Mutating a minibinder against molybdopterin synthase

The starting design is an 85-residue minibinder that rests two helices and nearby loops against the molybdopterin synthase catalytic subunit from Hyphomicrobiales. Every structure and binding outcome described here is computed, not measured.

Target sequence: MKIKISVQPQDFDMGAEVDKIRNHSASVGGIVAFCGLCRSEGGRLSALEIEHYPGMAEKRIKQIVDDASTRWSLEGVTVIHRFGTIKVGEQIVLVVTASPHRREAFDAANFIMDFLKTEAPFWKKEHLRDGTPQNWVEAKATDEHTKVRWQKKSGQSKK

Starting design: QLFPSAVDAVRPMKDFLERIGFEVRVDGDRATLRPLYPEKAEQYKRFVRALGRILADDGIPFSPITVEGFEDDEEFERFLREVSQ

Co-folded model of the target and the binder:
Amino acid sequence: MKIKISVQPQDFDMGAEVDKIRNHSASVGGIVAFCGLCRSEGGRLSALEIEHYPGMAEKRIKQIVDDASTRWSLEGVTVIHRFGTIKVGEQIVLVVTASPHRREAFDAANFIMDFLKTEAPFWKKEHLRDGTPQNWVEAKATDEHTKVRWQKKSGQSKK
Amino acid sequence: QLFPSAVDAVRPMKDFLERIGFEVRVDGDRATLRPLYPEKAEQYKRFVRALGRILADDGIPFSPITVEGFEDDEEFERFLREVSQ
Repeated sequence: MKIKISVQPQDFDMGAEVDKIRNHSASVGGIVAFCGLCRSEGGRLSALEIEHYPGMAEKRIKQIVDDASTRWSLEGVTVIHRFGTIKVGEQIVLVVTASPHRREAFDAANFIMDFLKTEAPFWKKEHLRDGTPQNWVEAKATDEHTKVRWQKKSGQSKK
Repeated sequence: QLFPSAVDAVRPMKDFLERIGFEVRVDGDRATLRPLYPEKAEQYKRFVRALGRILADDGIPFSPITVEGFEDDEEFERFLREVSQ
């Protein structure tokens, strides 16, 4: 399995990253790419500022990717997460998964994104267009609930 | 191995931890992290969980690190016990 994990300030080229994974193995039958963008939120935001402790986010993302690889058959995974000031409309994060099978590529991409949003140690601060003082963004309760669907069960069915 | 020990993980990141809102005390081979802003609770817990899982992956117990302020969160306290073994 080809793994690329990068936490970087510079933008990335989604098409180039997809091509790298596609060219890695003839066994790839499906590729899923998700790109997260900085949204305006009805004109409220001008930017996000993202901060991290060097090395720590990469290590935690590696653990998430390794967990995904125990669950699904993956030929490649690329995770790129930016930091610094990211303006509305700019790319924040890229997750590319490649698998022999379509469903596994989709499930792995969803799993990785759900855990990135709740487990990767990024601090986010909103820059508002009206100049209101910045605050660090709190994790949403809905993001914590999305992880529940990936919990391993002890072999008991619900009810 | 990103960190050689639990306390040596905290020591080099002390300035970072204080900037994001932890009070940090390092006493020899122990460290205490106290969140200063309760409204940021989920960000503090996410960071601590990330650190705990990184240390656990390297076979390093979390227990020399004490995190104050979340004693009433059973799930988080259970996490701390699990990574301290």

On the binder's first helix, M13 and F16 lie against target Y53, I20 meets target W123, and R19 pairs with target E51. On the second helix, F47, A50 and I54 cover a patch around target M56, P121 and W123. Beside them, binder R46 hydrogen-bonds to the target backbone, while R49 and R53 form salt bridges with target E119. From the binder's loops, L2 reaches target M56 and K40 reaches target W136. This design is the first running best, and each step mutates the running best and is compared with it.

Step 1. The mutations are R to F at position 46, R to H at 53 and I to V at 54. R46 hydrogen-bonds to the backbone of target A120 and F122, R53 pairs with target E119, and I54 touches target M56 and K59. The variant is predicted to bind far worse. F46 packs in the same area without hydrogen bonds, H53 loses the salt bridge, and V54 keeps only target K59. Losing the arginines' polar contacts is the likely cost.

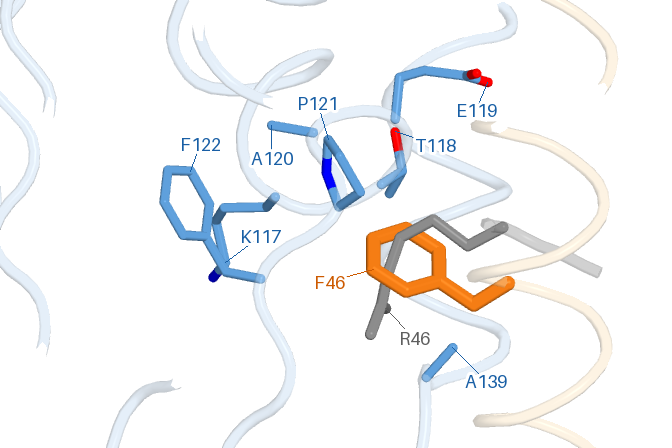
R to F at position 46 beside target T118, A120 and F122, with the old side chain gray, the new one orange and target residues blue. Here and below, any dashes link polar atoms that lie close in one sampled model; the discussion ignores those that don't recur across predictions.

Step 2. M to F at position 13 comes with I to W at 54, enlarging residues that rest on target Y53 and on target M56 and K59, respectively. The modelled interface deteriorates sharply. W54 reaches across to target Y53 and P121, the binder shifts, and its F16 leaves target H52 and Y53. The added bulk probably pushes the first helix out of place.

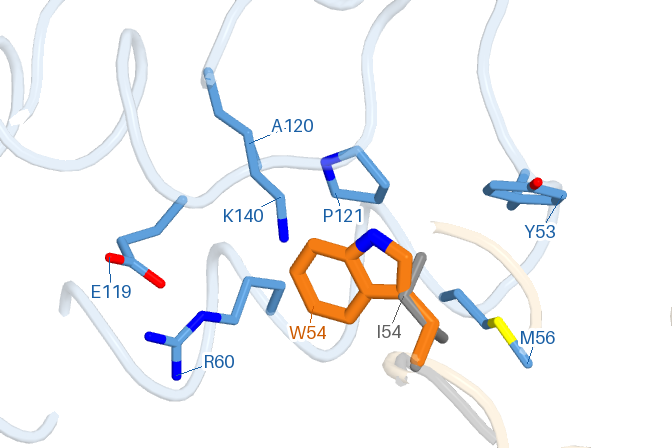
I to W at position 54 near target Y53, M56 and P121, with the old binder overlaid on the new pose.

Step 3. This step makes R to Q at position 19, R to K at 49 and R to E at 53. R19 pairs with target E51, R49 with target E119 and E144, and R53 with target E119. The predicted effect is negative. All these salt bridges disappear, and K49 finds no stable partner despite keeping its charge. The acidic target residues seem to favor arginine's reach and broad charged tip.

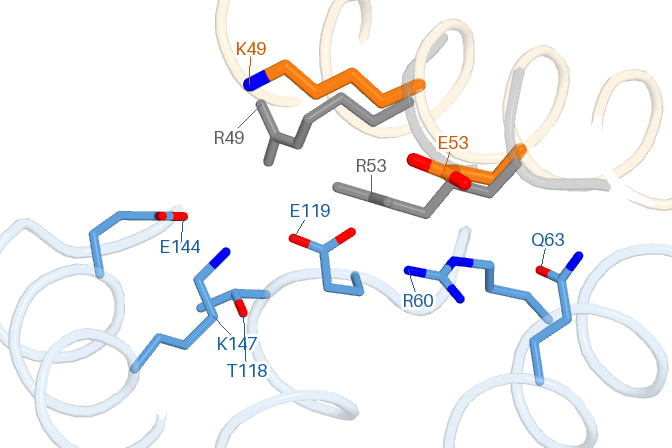
R to E at position 53 and R to K at 49, with target R60, E119 and E144.

Step 4. L to F at position 2, R to K at 19 and I to F at 54 are tried together. L2 and I54 both touch target M56, and R19 pairs with target E51. The combination is predicted to impair binding. In a shifted pose, K19 keeps the salt bridge and F54 adds target G55, but F2 makes no lasting contact. The two rings may fit this area less well than branched chains.

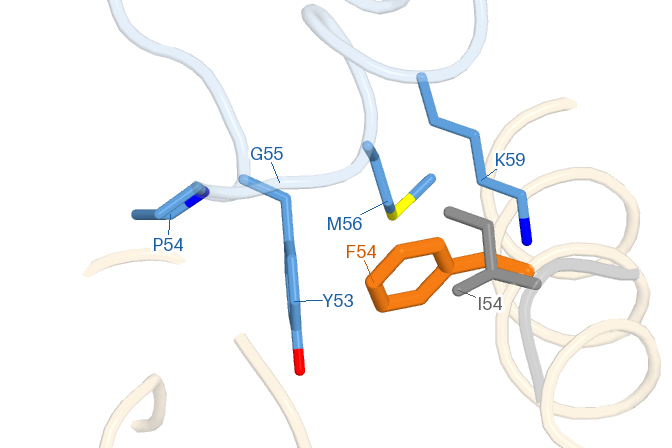
I to F at position 54 near target G55, M56 and K59, with the old binder overlaid on the new pose.

Step 5. The mutations are F to Y at position 16, F to V at 47 and I to Q at 54. F16 lies along target E51, H52 and Y53, F47 spans target M56 and W123, and I54 also covers target M56. They are predicted to destabilize the complex severely, and the binder can no longer be placed reliably. Shrinking one hydrophobic residue and making another polar plausibly strips the cover from target M56.

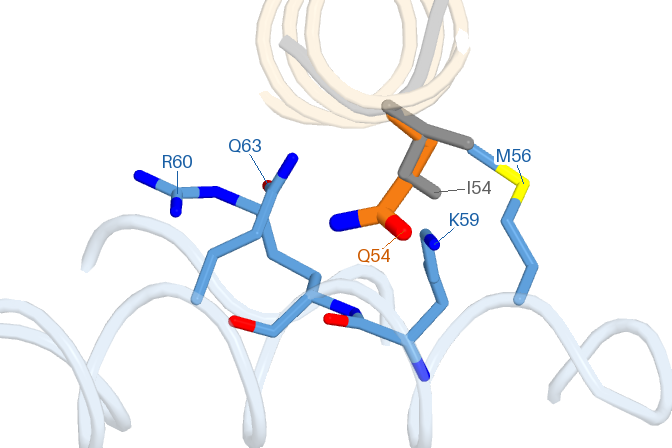
I to Q at position 54, overlaid on the earlier pose beside target M56 and K59.

Step 6. F to Y at position 16 is paired with I to V at 54, altering the ring beside target H52 and Y53 and the chain on target M56 and K59. Predicted binding is essentially unchanged. Y16 gains a hydrogen bond to target W123, while V54 lets go of target M56. Both appear tolerable, which points to positions 47 and 54 as the likelier trouble in step 5.

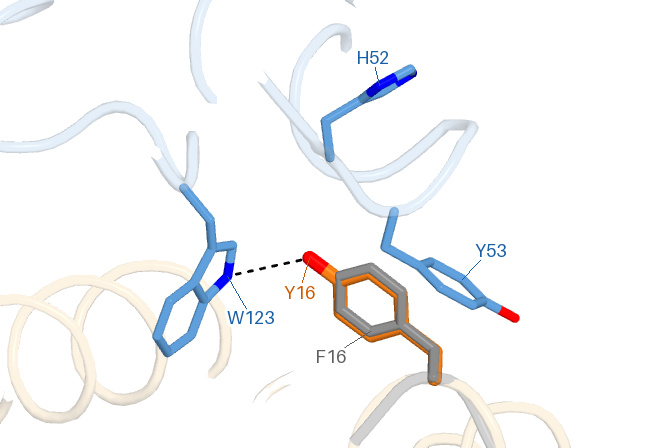
F to Y at position 16 near target H52, Y53 and W123, with the old binder overlaid on the new pose.

Step 7. E to R at position 39 accompanies I to V at 54. E39, in a loop, only grazes target E138, and I54 sits on target M56 and K59. The predicted effect is neutral. R39 forms a salt bridge with target E138, but binder E42 loses its hydrogen bond to that residue. The new charge pair may simply replace one contact with another.

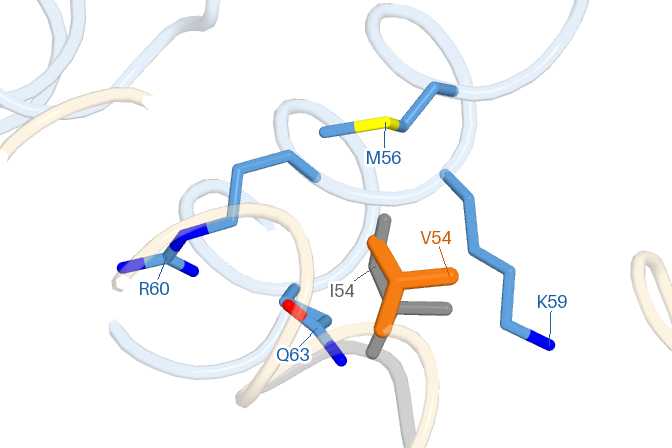
I to V at position 54, with target M56, K59 and R60.

Step 8. Next come K to S at position 40 and A to L at 50. K40 leans on target W136, and A50 sits against target R60 and P121. This design is predicted to bind much worse, with no dependable placement on the target. Leucine may be too large for alanine's space, and serine too short to cover the tryptophan.

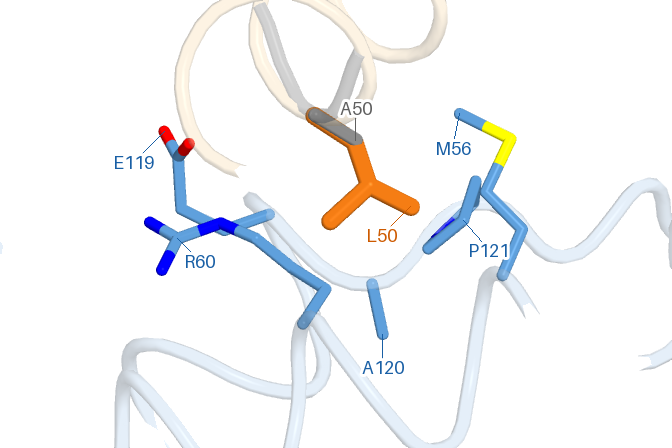
A to L at position 50, overlaid on the earlier pose beside target R60 and P121.

Step 9. The second helix receives E to L at position 42, R to W at 49 and L to E at 51. E42 contacts target E138, R49 pairs with target E119 and E144, and L51 brushes target M56. The predicted effect is strongly negative, and the binding geometry becomes uncertain. Removing the arginine's salt bridges and putting a charge near the hydrophobic patch are both plausible causes.

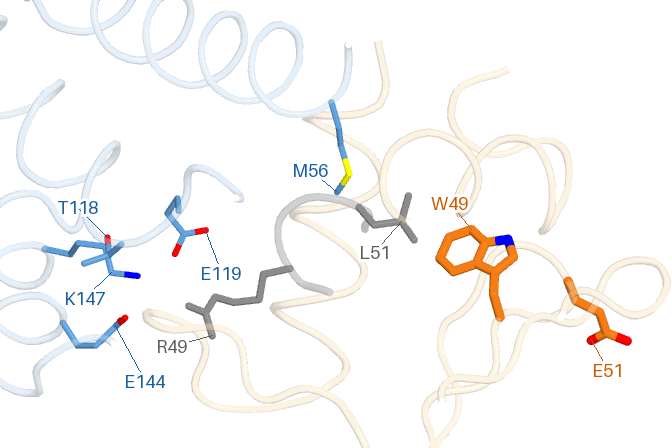
R to W at position 49 and L to E at 51, overlaid on the earlier pose beside target M56, E119 and E144.

Step 10. The mutations are I to L at position 20, R to H at 46 and F to Y at 47. I20 and F47 touch target W123, and R46 bonds to the target backbone. The modelled interface deteriorates greatly. Yet L20 and Y47 keep their partners and H46 still makes backbone hydrogen bonds. Binder E42 and R49 lose hydrogen bonds, but the contacts do not fully explain so large a drop.

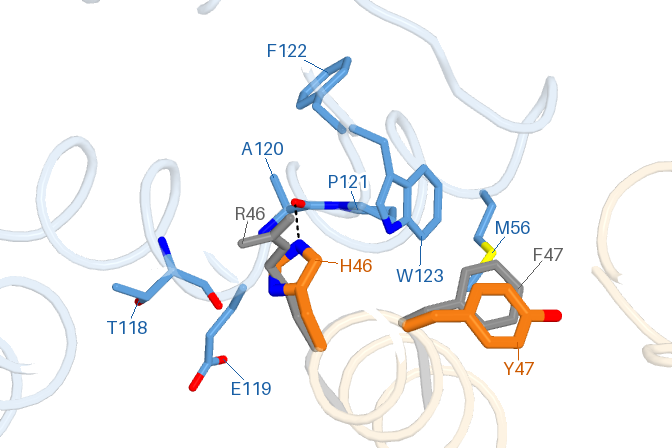
R to H at position 46 and F to Y at 47, with target M56, T118, A120 and W123.

Step 11. F to I at position 16 joins E to I at 42. F16 lies along target E51, H52 and Y53, while E42 sits near the like charges of target E138 and E144. The pair is predicted to destabilize the complex. I16 touches only target Y53 and W123, I42 moves toward target A139 and A141, and binder K40 leaves target W136. Lost packing may outweigh any relief of repulsion.

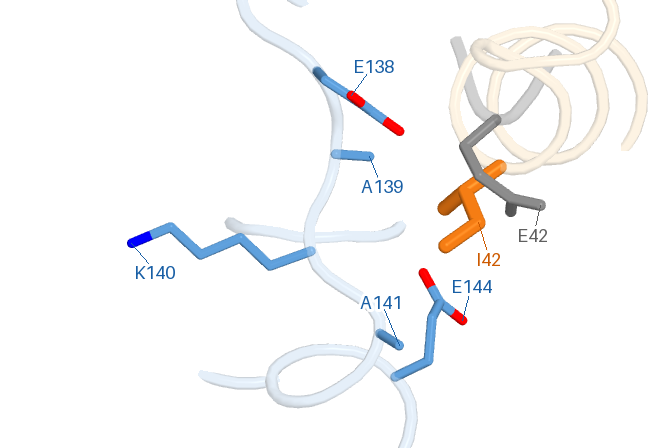
E to I at position 42, with target E138, A139, A141 and E144.

Step 12. This step combines L to F at position 2, A to K at 50 and I to N at 54. L2 and I54 share target M56, and A50 faces target R60 and P121. It is predicted to impair binding severely. K50 extends to target Y53 as the binder moves, separating binder F16 from that tyrosine and I20 from target W123. As in step 8, crowding at position 50 is a reasonable suspect.

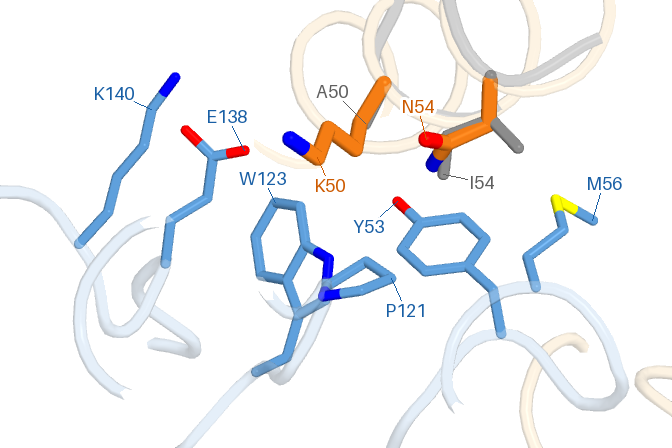
A to K at position 50 and I to N at 54 near target Y53, M56 and P121, with the old binder overlaid on the new pose.

Step 13. L to A at position 2, R to W at 19 and K to L at 40 replace residues touching target M56, E51 and W136, respectively. The variant is predicted to bind worse. W19 and L40 both rest on target W136, but A2 loses its hold and the salt bridge to target E51 is gone. The extra hydrophobic contact apparently does not repay those losses.

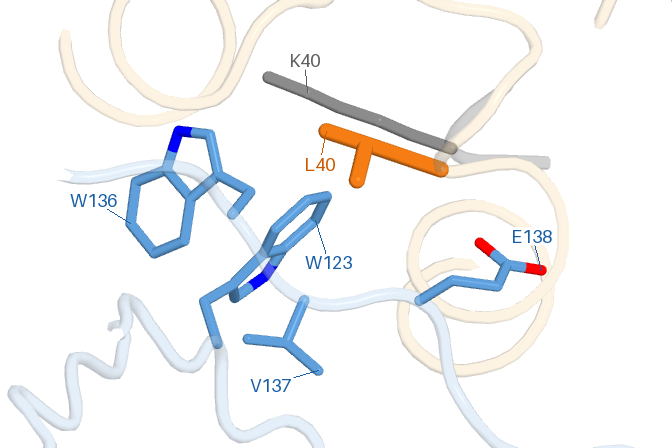
K to L at position 40, with target W123 and W136.

Step 14. K to Y at position 40 comes with Y to Q at 44. K40 leans on target W136, and Y44 has no consistent partner. The modelled interface improves, and this becomes the running best, carrying both mutations forward. Y40 lies on target W136, Q44 skims target W123, and binder R19 and I20 now also engage target W136. An aromatic ring probably suits the flat tryptophan, and glutamine may make room for it, though neither mutation is tested alone.

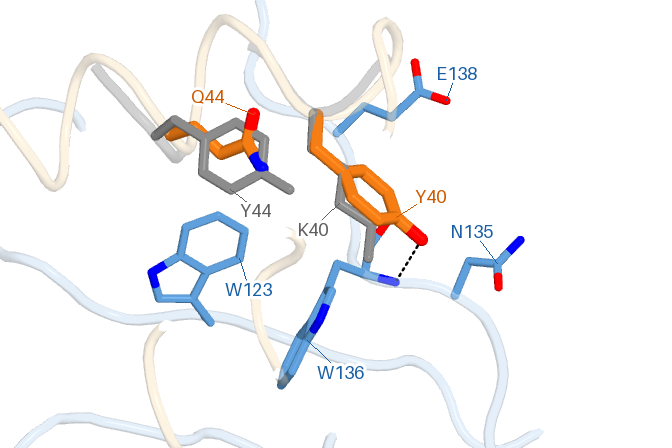
K to Y at position 40 and Y to Q at 44, with target W123 and W136.

Step 15. The mutations are A to R at position 50 and R to L at 53. Both old residues touch target R60, and R53 also pairs with target E119. The predicted effect is heavily negative. R50 finds a salt bridge with target E138, but the binder is displaced, L53 has no stable contact, and F16 leaves target H52 and Y53. A long side chain at position 50 again seems incompatible with the original seating.

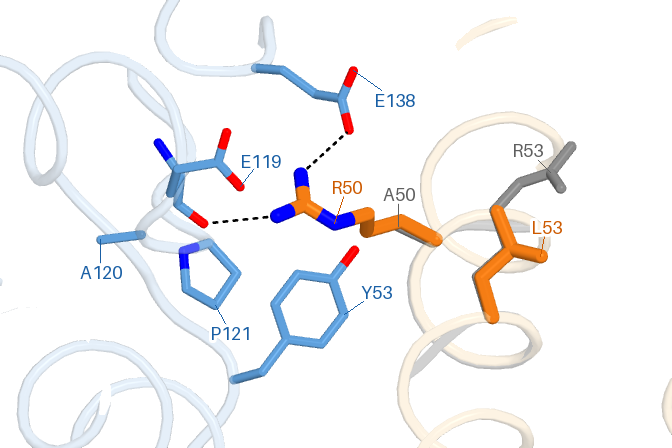
A to R at position 50 and R to L at 53 near target Y53, E119 and E138, with the old binder overlaid on the new pose.

Step 16. R to K at position 46 is paired with I to V at 54. In the running best, R46 bonds to the backbone of target K117 and K140 and pairs with target E144, while I54 touches target M56, K59 and R60. The result is predicted to bind far worse. K46 bonds to the backbone of target K117 and A120 but misses K140 and E144. Since valine appears tolerated in steps 6 and 7, the likelier cause is lysine's smaller hydrogen-bonding group.

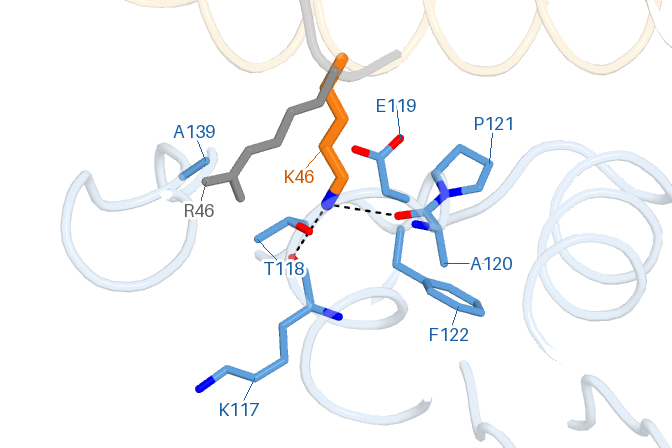
R to K at position 46, with target K117, E119 and A120.

Step 17. E to D at position 42 accompanies F to H at 47. E42 now rests on target A139 and A141, and F47 on target M56 and P121. The mutations are predicted to destabilize the complex greatly, leaving no trustworthy pose to inspect. A smaller, polar ring probably suits this hydrophobic patch poorly, although aspartate may contribute.

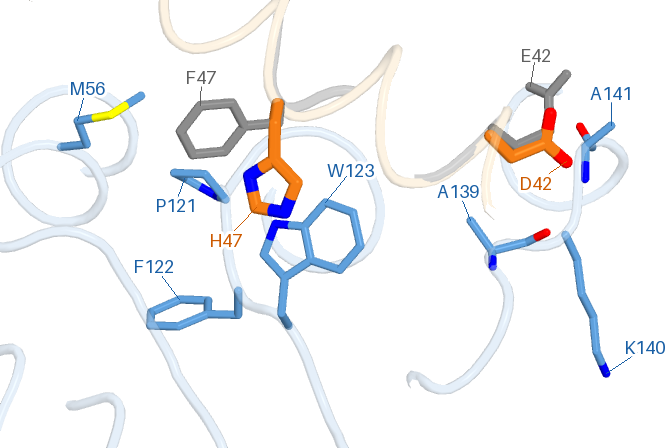
F to H at position 47 and E to D at 42, overlaid on the earlier pose beside target M56, P121 and A139.

Step 18. The mutations are P to E at position 12, Y to S at 37 and I to V at 54. P12 grazes target Y53, Y37 makes no lasting contact, and I54 touches target M56, K59 and R60. Together they are predicted to improve binding, and all are kept. E12 and S37 add no contacts. V54 releases target M56, while binder M13 gains it and Y40 adds target W123. Replacing a helical proline may let the first helix settle, but the contacts do not single out a cause.

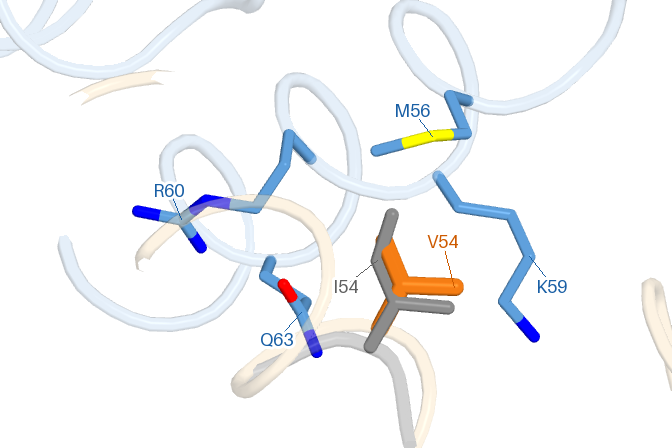
I to V at position 54, with target M56, K59, R60 and Q63.

The step 18 design is the overall best. It carries E12, S37, Y40, Q44 and V54, has a confidently modelled interface, and is predicted to bind far better than the start.

Final design: QLFPSAVDAVREMKDFLERIGFEVRVDGDRATLRPLSPEYAEQQKRFVRALGRVLADDGIPFSPITVEGFEDDEEFERFLREVSQ

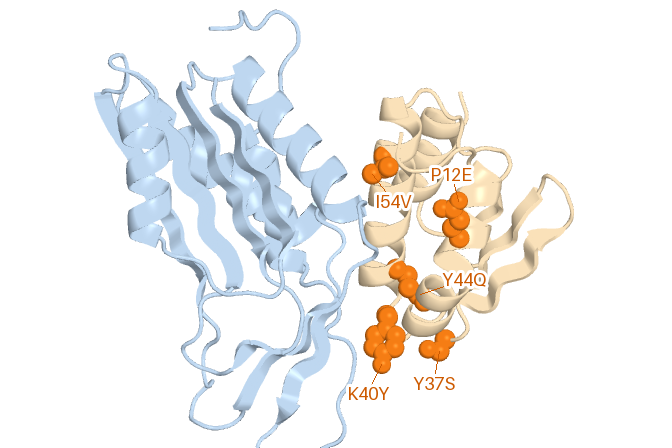
The final complex, with the target pale blue, the binder pale orange and side chains that differ from the start as orange spheres.

Because the mutations always come in groups, the preferences at single positions are inferences. The predictions favor a hydrophobic center over target Y53, M56, P121 and W123, supplied by binder L2, F3, M13, F16, I20 and F47. They favor keeping phenylalanine at 47 and a small alanine at 50, since every variant that replaces either fares far worse. Position 16 appears to accept phenylalanine or tyrosine. Position 54 suits isoleucine or valine, whereas aromatic and amide side chains there appear only in poorer designs.

Around that center, the predictions favor arginine at binder position 46 for the target backbone and target E144, at 53 for target E119, and at 19 for target E51. Variants replacing binder R49 also fare worse. Near target W123 and W136, they favor tyrosine at 40 together with glutamine at 44. The changes to avoid are added bulk at 50 or 54, polar groups in place of F47, and trading these arginines away, even for lysine.